# Fitting a nanobody to the helix and strand of ribosomal protein bS6

How does a binder get a grip on a surface made largely of charged and polar side chains? That was the problem at this site on bS6, a small ribosomal subunit protein from Acidobacteriota. A helix presented acids, amides and an arginine, while the neighboring strand mixed valines with more charged groups. Any polar group that a binder covered there would give up water and need something in return.

The target sequence was: MAEKRVYEVLFIVDPNTNDEELGRLSESFQQTVTEQGGAVVKVENLGRRTLAYKINHKSEGIYMLLEIEGTGREIAELERRMRVNDAVMRYMTVRVDRERKRAEKLRQRRARKASRRAKPVASAPTEAAEASEA

The starting nanobody was: QVQLVETGGGLVQPGGSLRLSCTASGFTSIFRPPTWYRQAPGKQRELVAVIYIFTGGTNYTDSVRGRFTISRDNTKNMVYLQMNSLKPEDTAVYYCNVNGNDSWGQGTQVTVSS

The two are predicted to dock like this:
């Protein structure tokens, strides 16, 4: 049975966008995902941030994050809509389900190891060493 | 962090109706749409219904589509779940929350039994 994939989609919105416009844009993208059969697991407004370099003569943007469960078809349509939206300055998608599974296994292994020892080494988790495979 | 309180659960017969309520303070100032979830004994918590703040759209899990209606009252920061034609498989603890919030309330028990 095919596993569901998990994606993080970051999109950067024109800094002159007010809260109502941002909300409508964000919710329109969320509805696009659900119309394609996916699920929006998380929505975050990461806030206004300075860009490392200017985009369209602007030095900042509003960072939004969507976490999406699906097959990938939802991502293709979502990115297509983001590409043509004048308010979206940039977007980036990263598939994260494999990285999370490896990080969870490592955390569980450390927890079992810690429970067998009186004093585990200070928690310096080897976070998902396989994250770059995605 | 948003605080959410669920009320309105109870015991009903199959085919009956209940209306759940959620205090939704903070929903209008964040971009996380209010969502009803449920968890039956021994099962994982599942999404039941979502209502979008700015577009007004809704979505439902397939097993409740056509029977449950999510709505909101912006003037009172309330979110509701009207549950009609209740079935025994709808028995669960119902929770109101937003996507990505790790804090859960106590929920409200819905029991559908003859």
């Amino acid at each position: 049975m095919a596993e569901k994939r998990v994606y993080e989609v970051l999109f950067i919105v024109d800094p002159n966008t007010n809260d109502e416009e941002l909300g409508r844009l964000s919710e329109s993208f969320q509805q696009t995902v659900t119309e394609q059969g996916g699920a929006v697991v998380k929505v975050e407004n990461l806030g206004r941030r300075t860009l490392a370099y200017k985009i369209n003569h602007k030095s900042e943007g509003i960072y939004m994050l969507l976490e999406i469960e699906g097959t990938g078809r939802e991502i293709a349509e979502l990115e297509r809509r983001m590409r043509v939206n004048d308010a979206v300055m940039r977007y980036m998608t990263v598939r994260v389900d494999r990285e999370r599974k490896r990080a969870e296994k490592l955390r569980q292994r450390r927890a079992r190891k810690a429970s067998r020892r009186a004093k585990p080494v200070a928690s310096a988790p080897t976070e998902a060493a396989e994250a770059s495979e995605a | 962090q948003v605080q959410l309180v669920e009320t309105g659960g109870g015991l009903v017969q199959p085919g009956g109706s209940l209306r759940l309520s959620c205090t939704a303070s903070g929903f209008t100032s964040i971009f996380r749409p209010p969502t009803w979830y449920r968890q039956a004994p021994g099962k994982q918590r599942e999404l039941v219904a979502v209502i979008y703040i700015f577009t007004g759209g809704t979505n439902y899990t397939d097993s409740v589509r056509g029977r449950f209606t999510i709505s909101r009252d912006n003037t009172k920061n309330m979110v509701y779940l009207q549950m009609n034609s209740l079935k025994p498989e709808d028995t669960a603890v119902y929770y109101c929350n937003v996507n990505g919030n790790d804090s859960w309330g106590q929920g409200t028990q819905v029991t559908v039994s003859s």

We will number residues sequentially along each chain, without an antibody numbering scheme. All structures and binding effects were computed, and none was measured.

At the outset, the binder's F31, Y52, I53, F54 and T55 lay along the target's helix, which included D19 through T34. The binder's R32 and N99 met the strand, V40 through N45, with R32 forming a salt bridge to E44. Each mutant was compared with the template, meaning the best design up to that point.

## P33W

We began in the binder's CDR1, where tryptophan replaced a proline that only grazed the target's Q30. Predicted affinity fell. The mutant had no reliable placement on the target, perhaps because the loop depended on proline's constrained backbone.

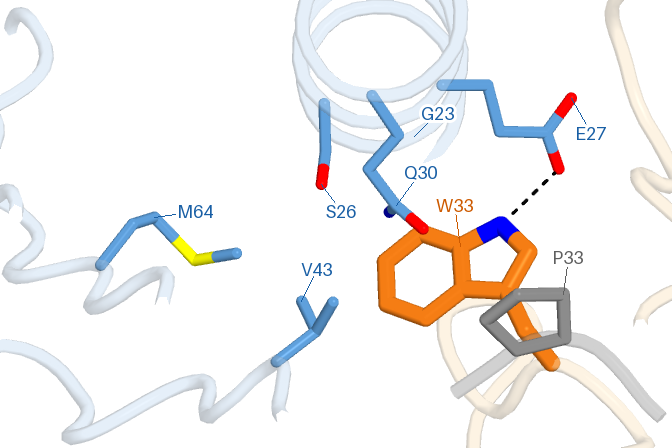
P33W near the target's E27, Q30 and V43, with the old side chain gray, the new one orange and target residues blue, as in all close-ups. The close-ups each come from a single predicted structure, whose polar contacts are dashed; the text goes by what most predictions agree on, which may be fewer bonds.

## I30K

In the same loop, I30, which had no consistent contact with the target, became lysine. Computed binding went up, and this mutant became the template. K30 formed a salt bridge with the target's D19, and the binder's T55 picked up packing against R24. The likely reason was that a long, positive side chain could reach an acid that isoleucine had no means of pairing with.

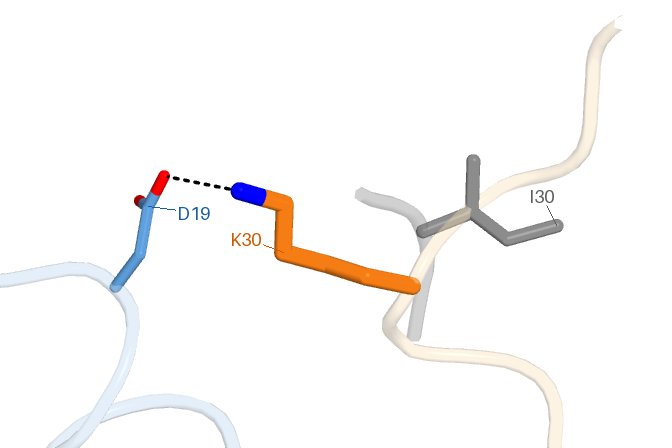
I30K beside the target's D19.

## T28I

T28, another CDR1 residue without a lasting target contact, became isoleucine. Predicted binding was essentially unchanged, and the substitution was not kept. I28 stayed clear of the target too. Elsewhere, the binder's K30 packed against D19 and its G100 made a backbone hydrogen bond with V41, to no evident benefit.

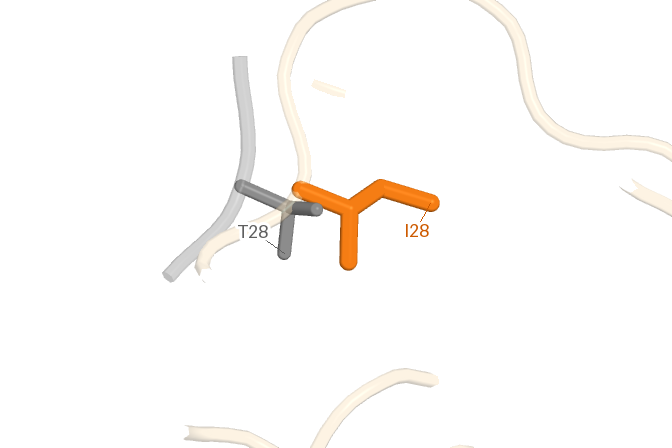
T28I, with no target residue near enough to be drawn.

## Y52N

Now to CDR2, where Y52 rested against the target's E27, Q30 and Q31. With asparagine there, the mutant was predicted to bind far worse. No dependable pose emerged. A short amide could offer hydrogen bonds, but probably could not cover the helix as the ring had.

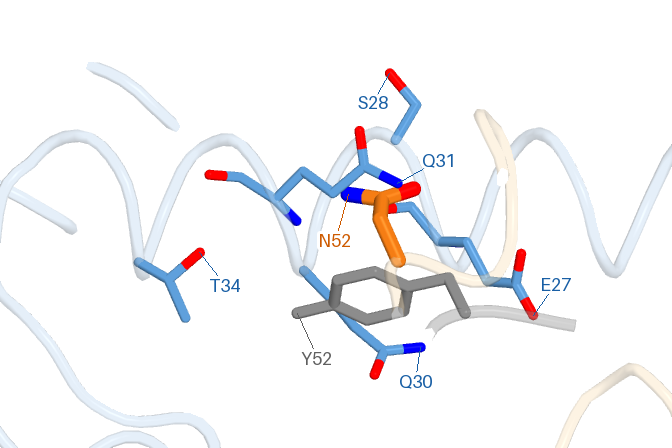
Y52N overlaid on the template's pose, near the target's E27, Q30 and Q31.

## F54L

The binder's F54 lay over the target's E20, G23, R24 and E27, with a backbone hydrogen bond to E27. When it became leucine, the modelled interface deteriorated sharply, and the binder's position was left uncertain. Glycine has no side chain, so G23 offered a shallow opening on the helix, which a flat ring presumably fitted better than a branched chain.

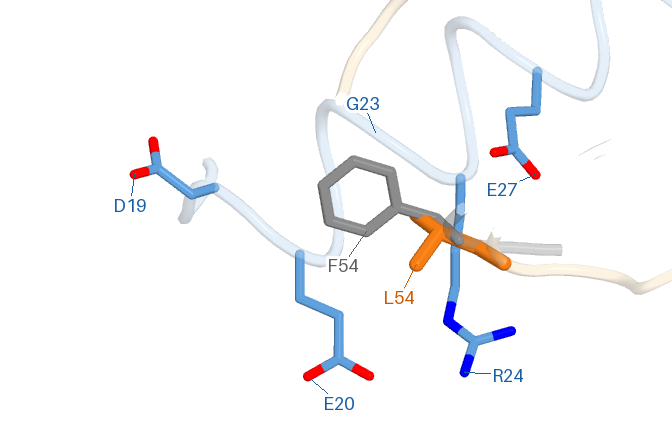
F54L among the target's E20, G23, R24 and E27.

## F54T

Threonine was next tried in place of the same ring over G23. Computed binding went far down, and no convincing complex formed. Small and partly polar, threonine would probably have left much of that patch uncovered.

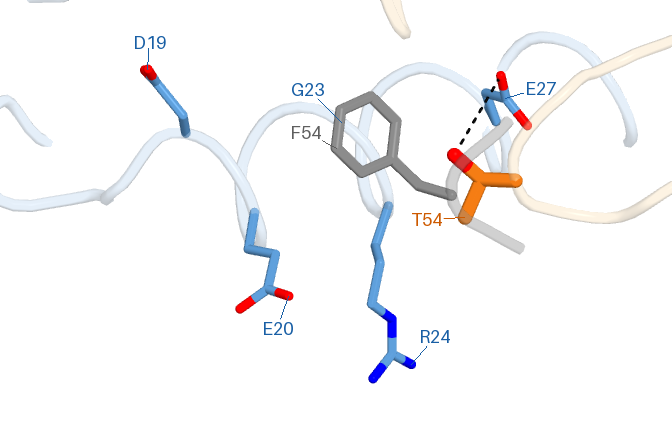
F54T facing the target's E20, G23, R24 and E27.

## Y52K

Lysine replaced the binder's Y52, bringing a positive charge to the spot beside the target's E27, Q30 and Q31. Predicted binding was much weaker. The mutant could not be placed with confidence, suggesting that a possible charge pair with E27 was no substitute for the ring's broad surface.

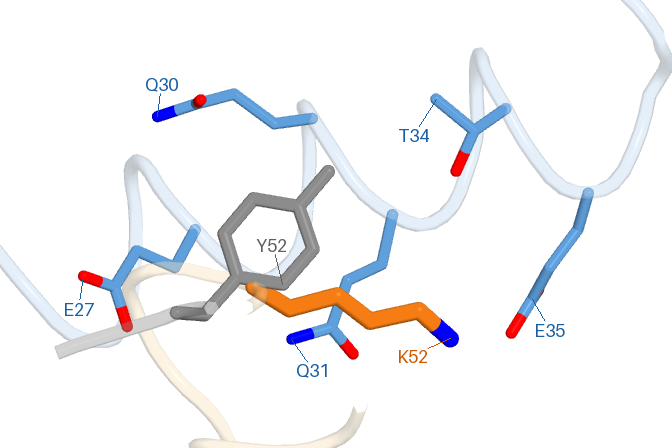
Y52K superimposed on the template's pose, near the target's E27, Q30, Q31 and E35.

## F31I

Back in CDR1, F31 packed against the target's D19, L22, G23 and N45, bridging helix and strand. With isoleucine in its place, predicted affinity fell steeply. I31 kept L22 and reached M64, but lost the other partners. The K30 salt bridge to D19 and the packing of T55 on R24 also disappeared, so the ring may have helped seat both loops.

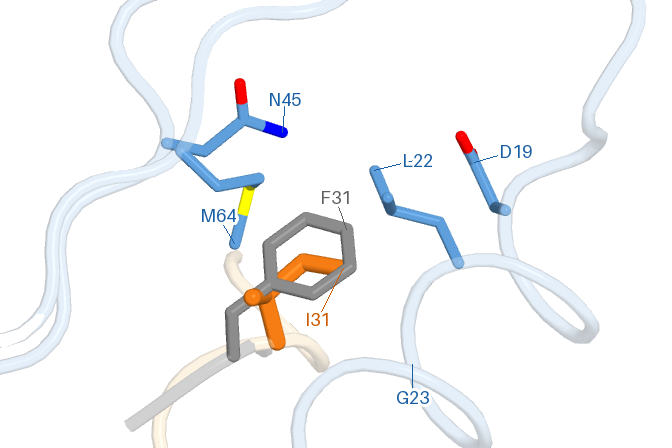
F31I with the target's D19, L22, G23, N45 and M64.

## P33N

Asparagine took the place of the binder's P33, at the fringe of the target's Q30. This mutant was predicted to bind much worse and had no well-defined pose. A bulky replacement and a small polar one had now both fared poorly, which pointed to a role for proline in shaping CDR1.

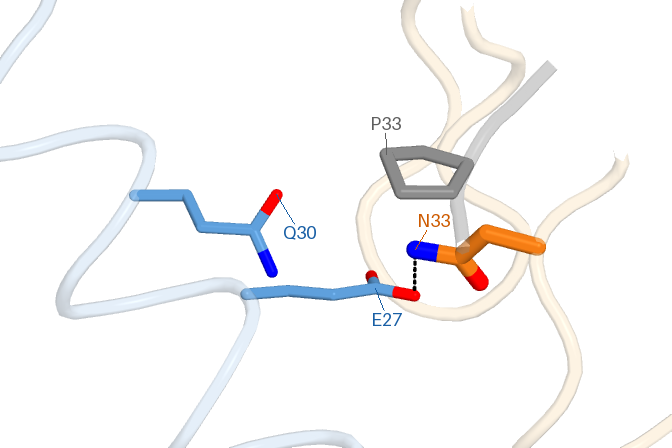
P33N near the target's E27 and Q30.

## F54K

The binder's F54, which sat between the target's acidic E20 and E27, became lysine. Computed binding dropped heavily, and no trustworthy arrangement was found. Nearby acids were apparently not enough: a flexible chain lacked the ring's flat face, and the target's R24 may also have repelled it.

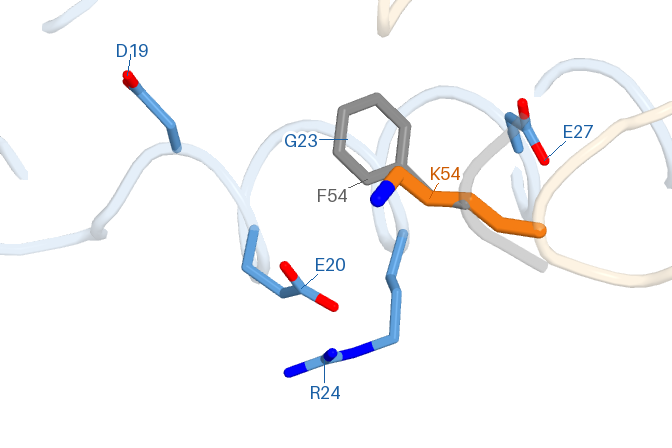
F54K near the target's E20, G23, R24 and E27.

## T55V

In CDR2, T55 packed against the target's R24 and hydrogen-bonded to E27 and Q31. Valine kept its shape while removing its hydroxyl. Predicted binding was weaker. V55 retained a backbone hydrogen bond to E27 and packed on E27 and S28, but the side-chain hydrogen bonds were gone.

The rest of the binder shifted too. K30 gained packing on D19 and F31 gained contacts with Q30 and M64, while Y52 lost Q30 and N99 lost its hydrogen bonds to the strand. The hydroxyl had probably helped hold the binder in register.

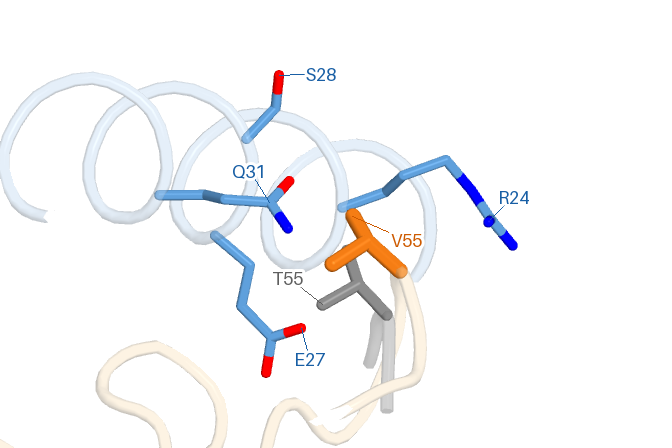
T55V beside the target's R24, E27, S28 and Q31.

## N99E

In CDR3, N99 hydrogen-bonded to the backbone of the target's V40 and K42. On substitution with glutamate, the modelled interface deteriorated badly, leaving no credible pose. Although K42 was positive, a charged group pressed against valines and backbone carbonyls would likely have been costly to strip of water.

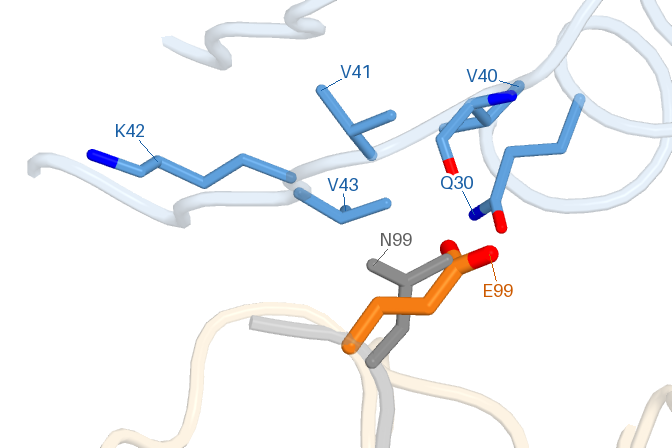
N99E alongside the target's V40, V41, K42 and V43.

## I53P

Proline replaced I53 in CDR2, a residue whose backbone hydrogen-bonded to the target's E27. Predicted affinity rose, and this mutant became the template, carrying K30 with it. P53 lost the hydrogen bond and only brushed E27, so the contacts did not explain the gain. One possibility was that proline stiffened the loop between Y52 and F54 in a useful shape.

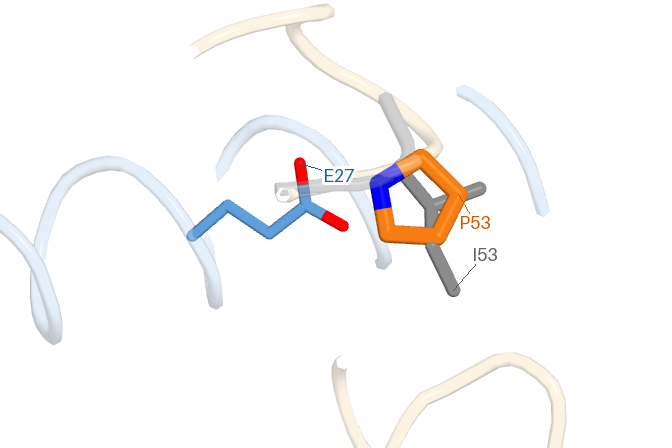
I53P next to the target's E27.

## F54S

On this template, the binder's F54 still covered E20, G23, R24 and E27, with backbone hydrogen bonds to the latter pair. Changing it to serine made predicted binding far weaker, with no settled pose. Like leucine, threonine and lysine, serine seemed unable to stand in for an aromatic face.

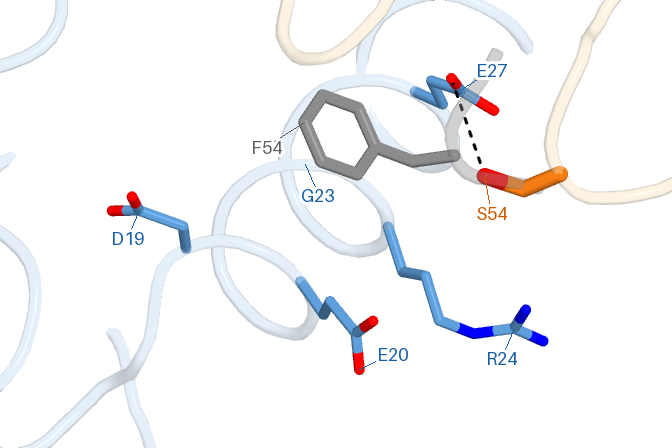
F54S opposite the target's E20, G23, R24 and E27.

## Y52S

Serine was also tried at the binder's Y52, still packed against the target's E27, Q30 and Q31. Computed binding went down sharply, and the pose was unresolved. Serine retained a hydroxyl, so it was probably the ring's reach and packing that counted.

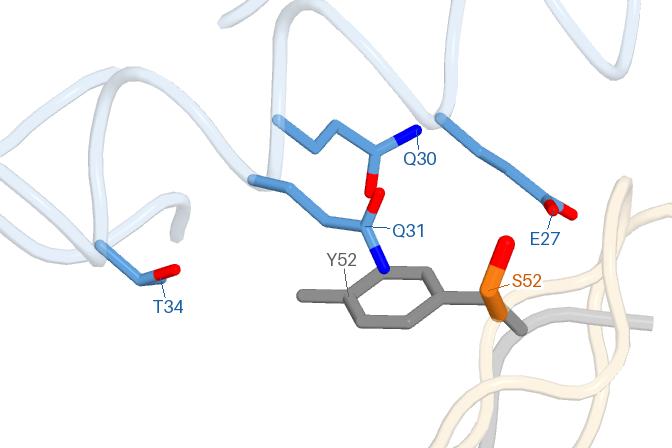
Y52S laid onto the template's pose, near the target's E27, Q30, Q31 and T34.

## N59Y

At the far end of CDR2, N59 made only glancing contact with the target's T34. With tyrosine there, predicted affinity stayed about level, and the template was retained. Y59 packed on T34 and the binder's P33 on Q30, but N99 lost its hydrogen bonds to the backbone of K42 and V43. Gains and losses may have cancelled.

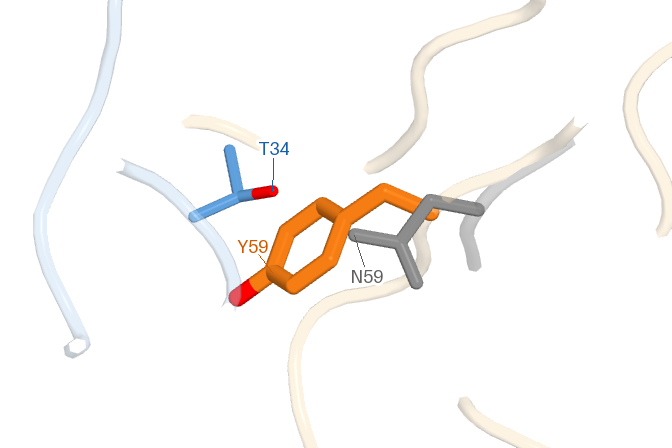
N59Y beside the target's T34.

## N99I

The binder's N99 now hydrogen-bonded to the backbone of the target's V40, K42 and V43 and packed on V41 and K42. It became isoleucine. The modelled interface improved, and the substitution was kept. I99 gave up those hydrogen bonds and packed along V40, V41, K42 and V43, while the binder's P33 settled against Q30. Nonpolar contact with the valines apparently outweighed the lost polar bonds, which also fitted the poor showing of glutamate.

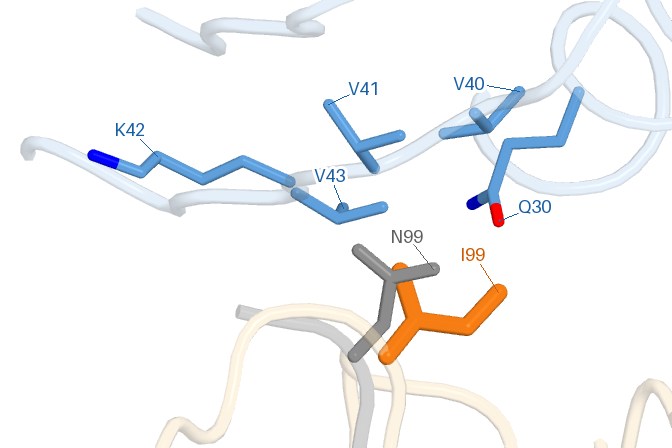
N99I with the target's Q30, V40, V41, K42 and V43.

## What this target wants from a binder

The best design combined I30K, I53P and N99I. It was predicted to bind far better than the starting nanobody, although confidence in its modelled interface was only moderate.

Its sequence was: QVQLVETGGGLVQPGGSLRLSCTASGFTSKFRPPTWYRQAPGKQRELVAVIYPFTGGTNYTDSVRGRFTISRDNTKNMVYLQMNSLKPEDTAVYYCNVIGNDSWGQGTQVTVSS

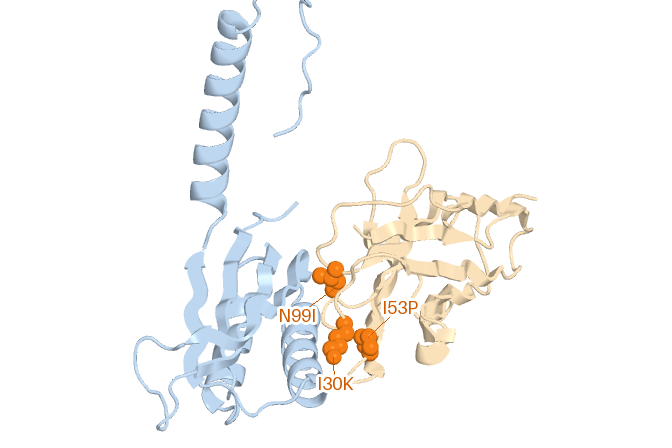
The whole final complex, with the target pale blue, the binder pale orange and the side chains that differ from the start as orange spheres.

The predictions favored aromatic rings against this polar helix: the binder's F31 between helix and strand, F54 over G23, and Y52 across E27, Q30 and Q31. Every replacement tried at those positions greatly weakened computed binding, though other aromatics were not tested.

Around the rings, they favored a positive side chain at binder position 30 for the target's D19, a hydroxyl at 55 for E27 and Q31, and a branched nonpolar side chain at 99 for the strand's valines. Proline was preferred at 33 and 53, possibly for loop shape. The binder's R32 paired with E44 in both the starting and final designs, but its contribution was never tested.

The changes to avoid, on these predictions, were trading a ring for an aliphatic, small polar or charged side chain, replacing P33, removing the hydroxyl at 55 and putting an acid at 99. Extra nonpolar bulk at 28 or 59 brought no predicted gain.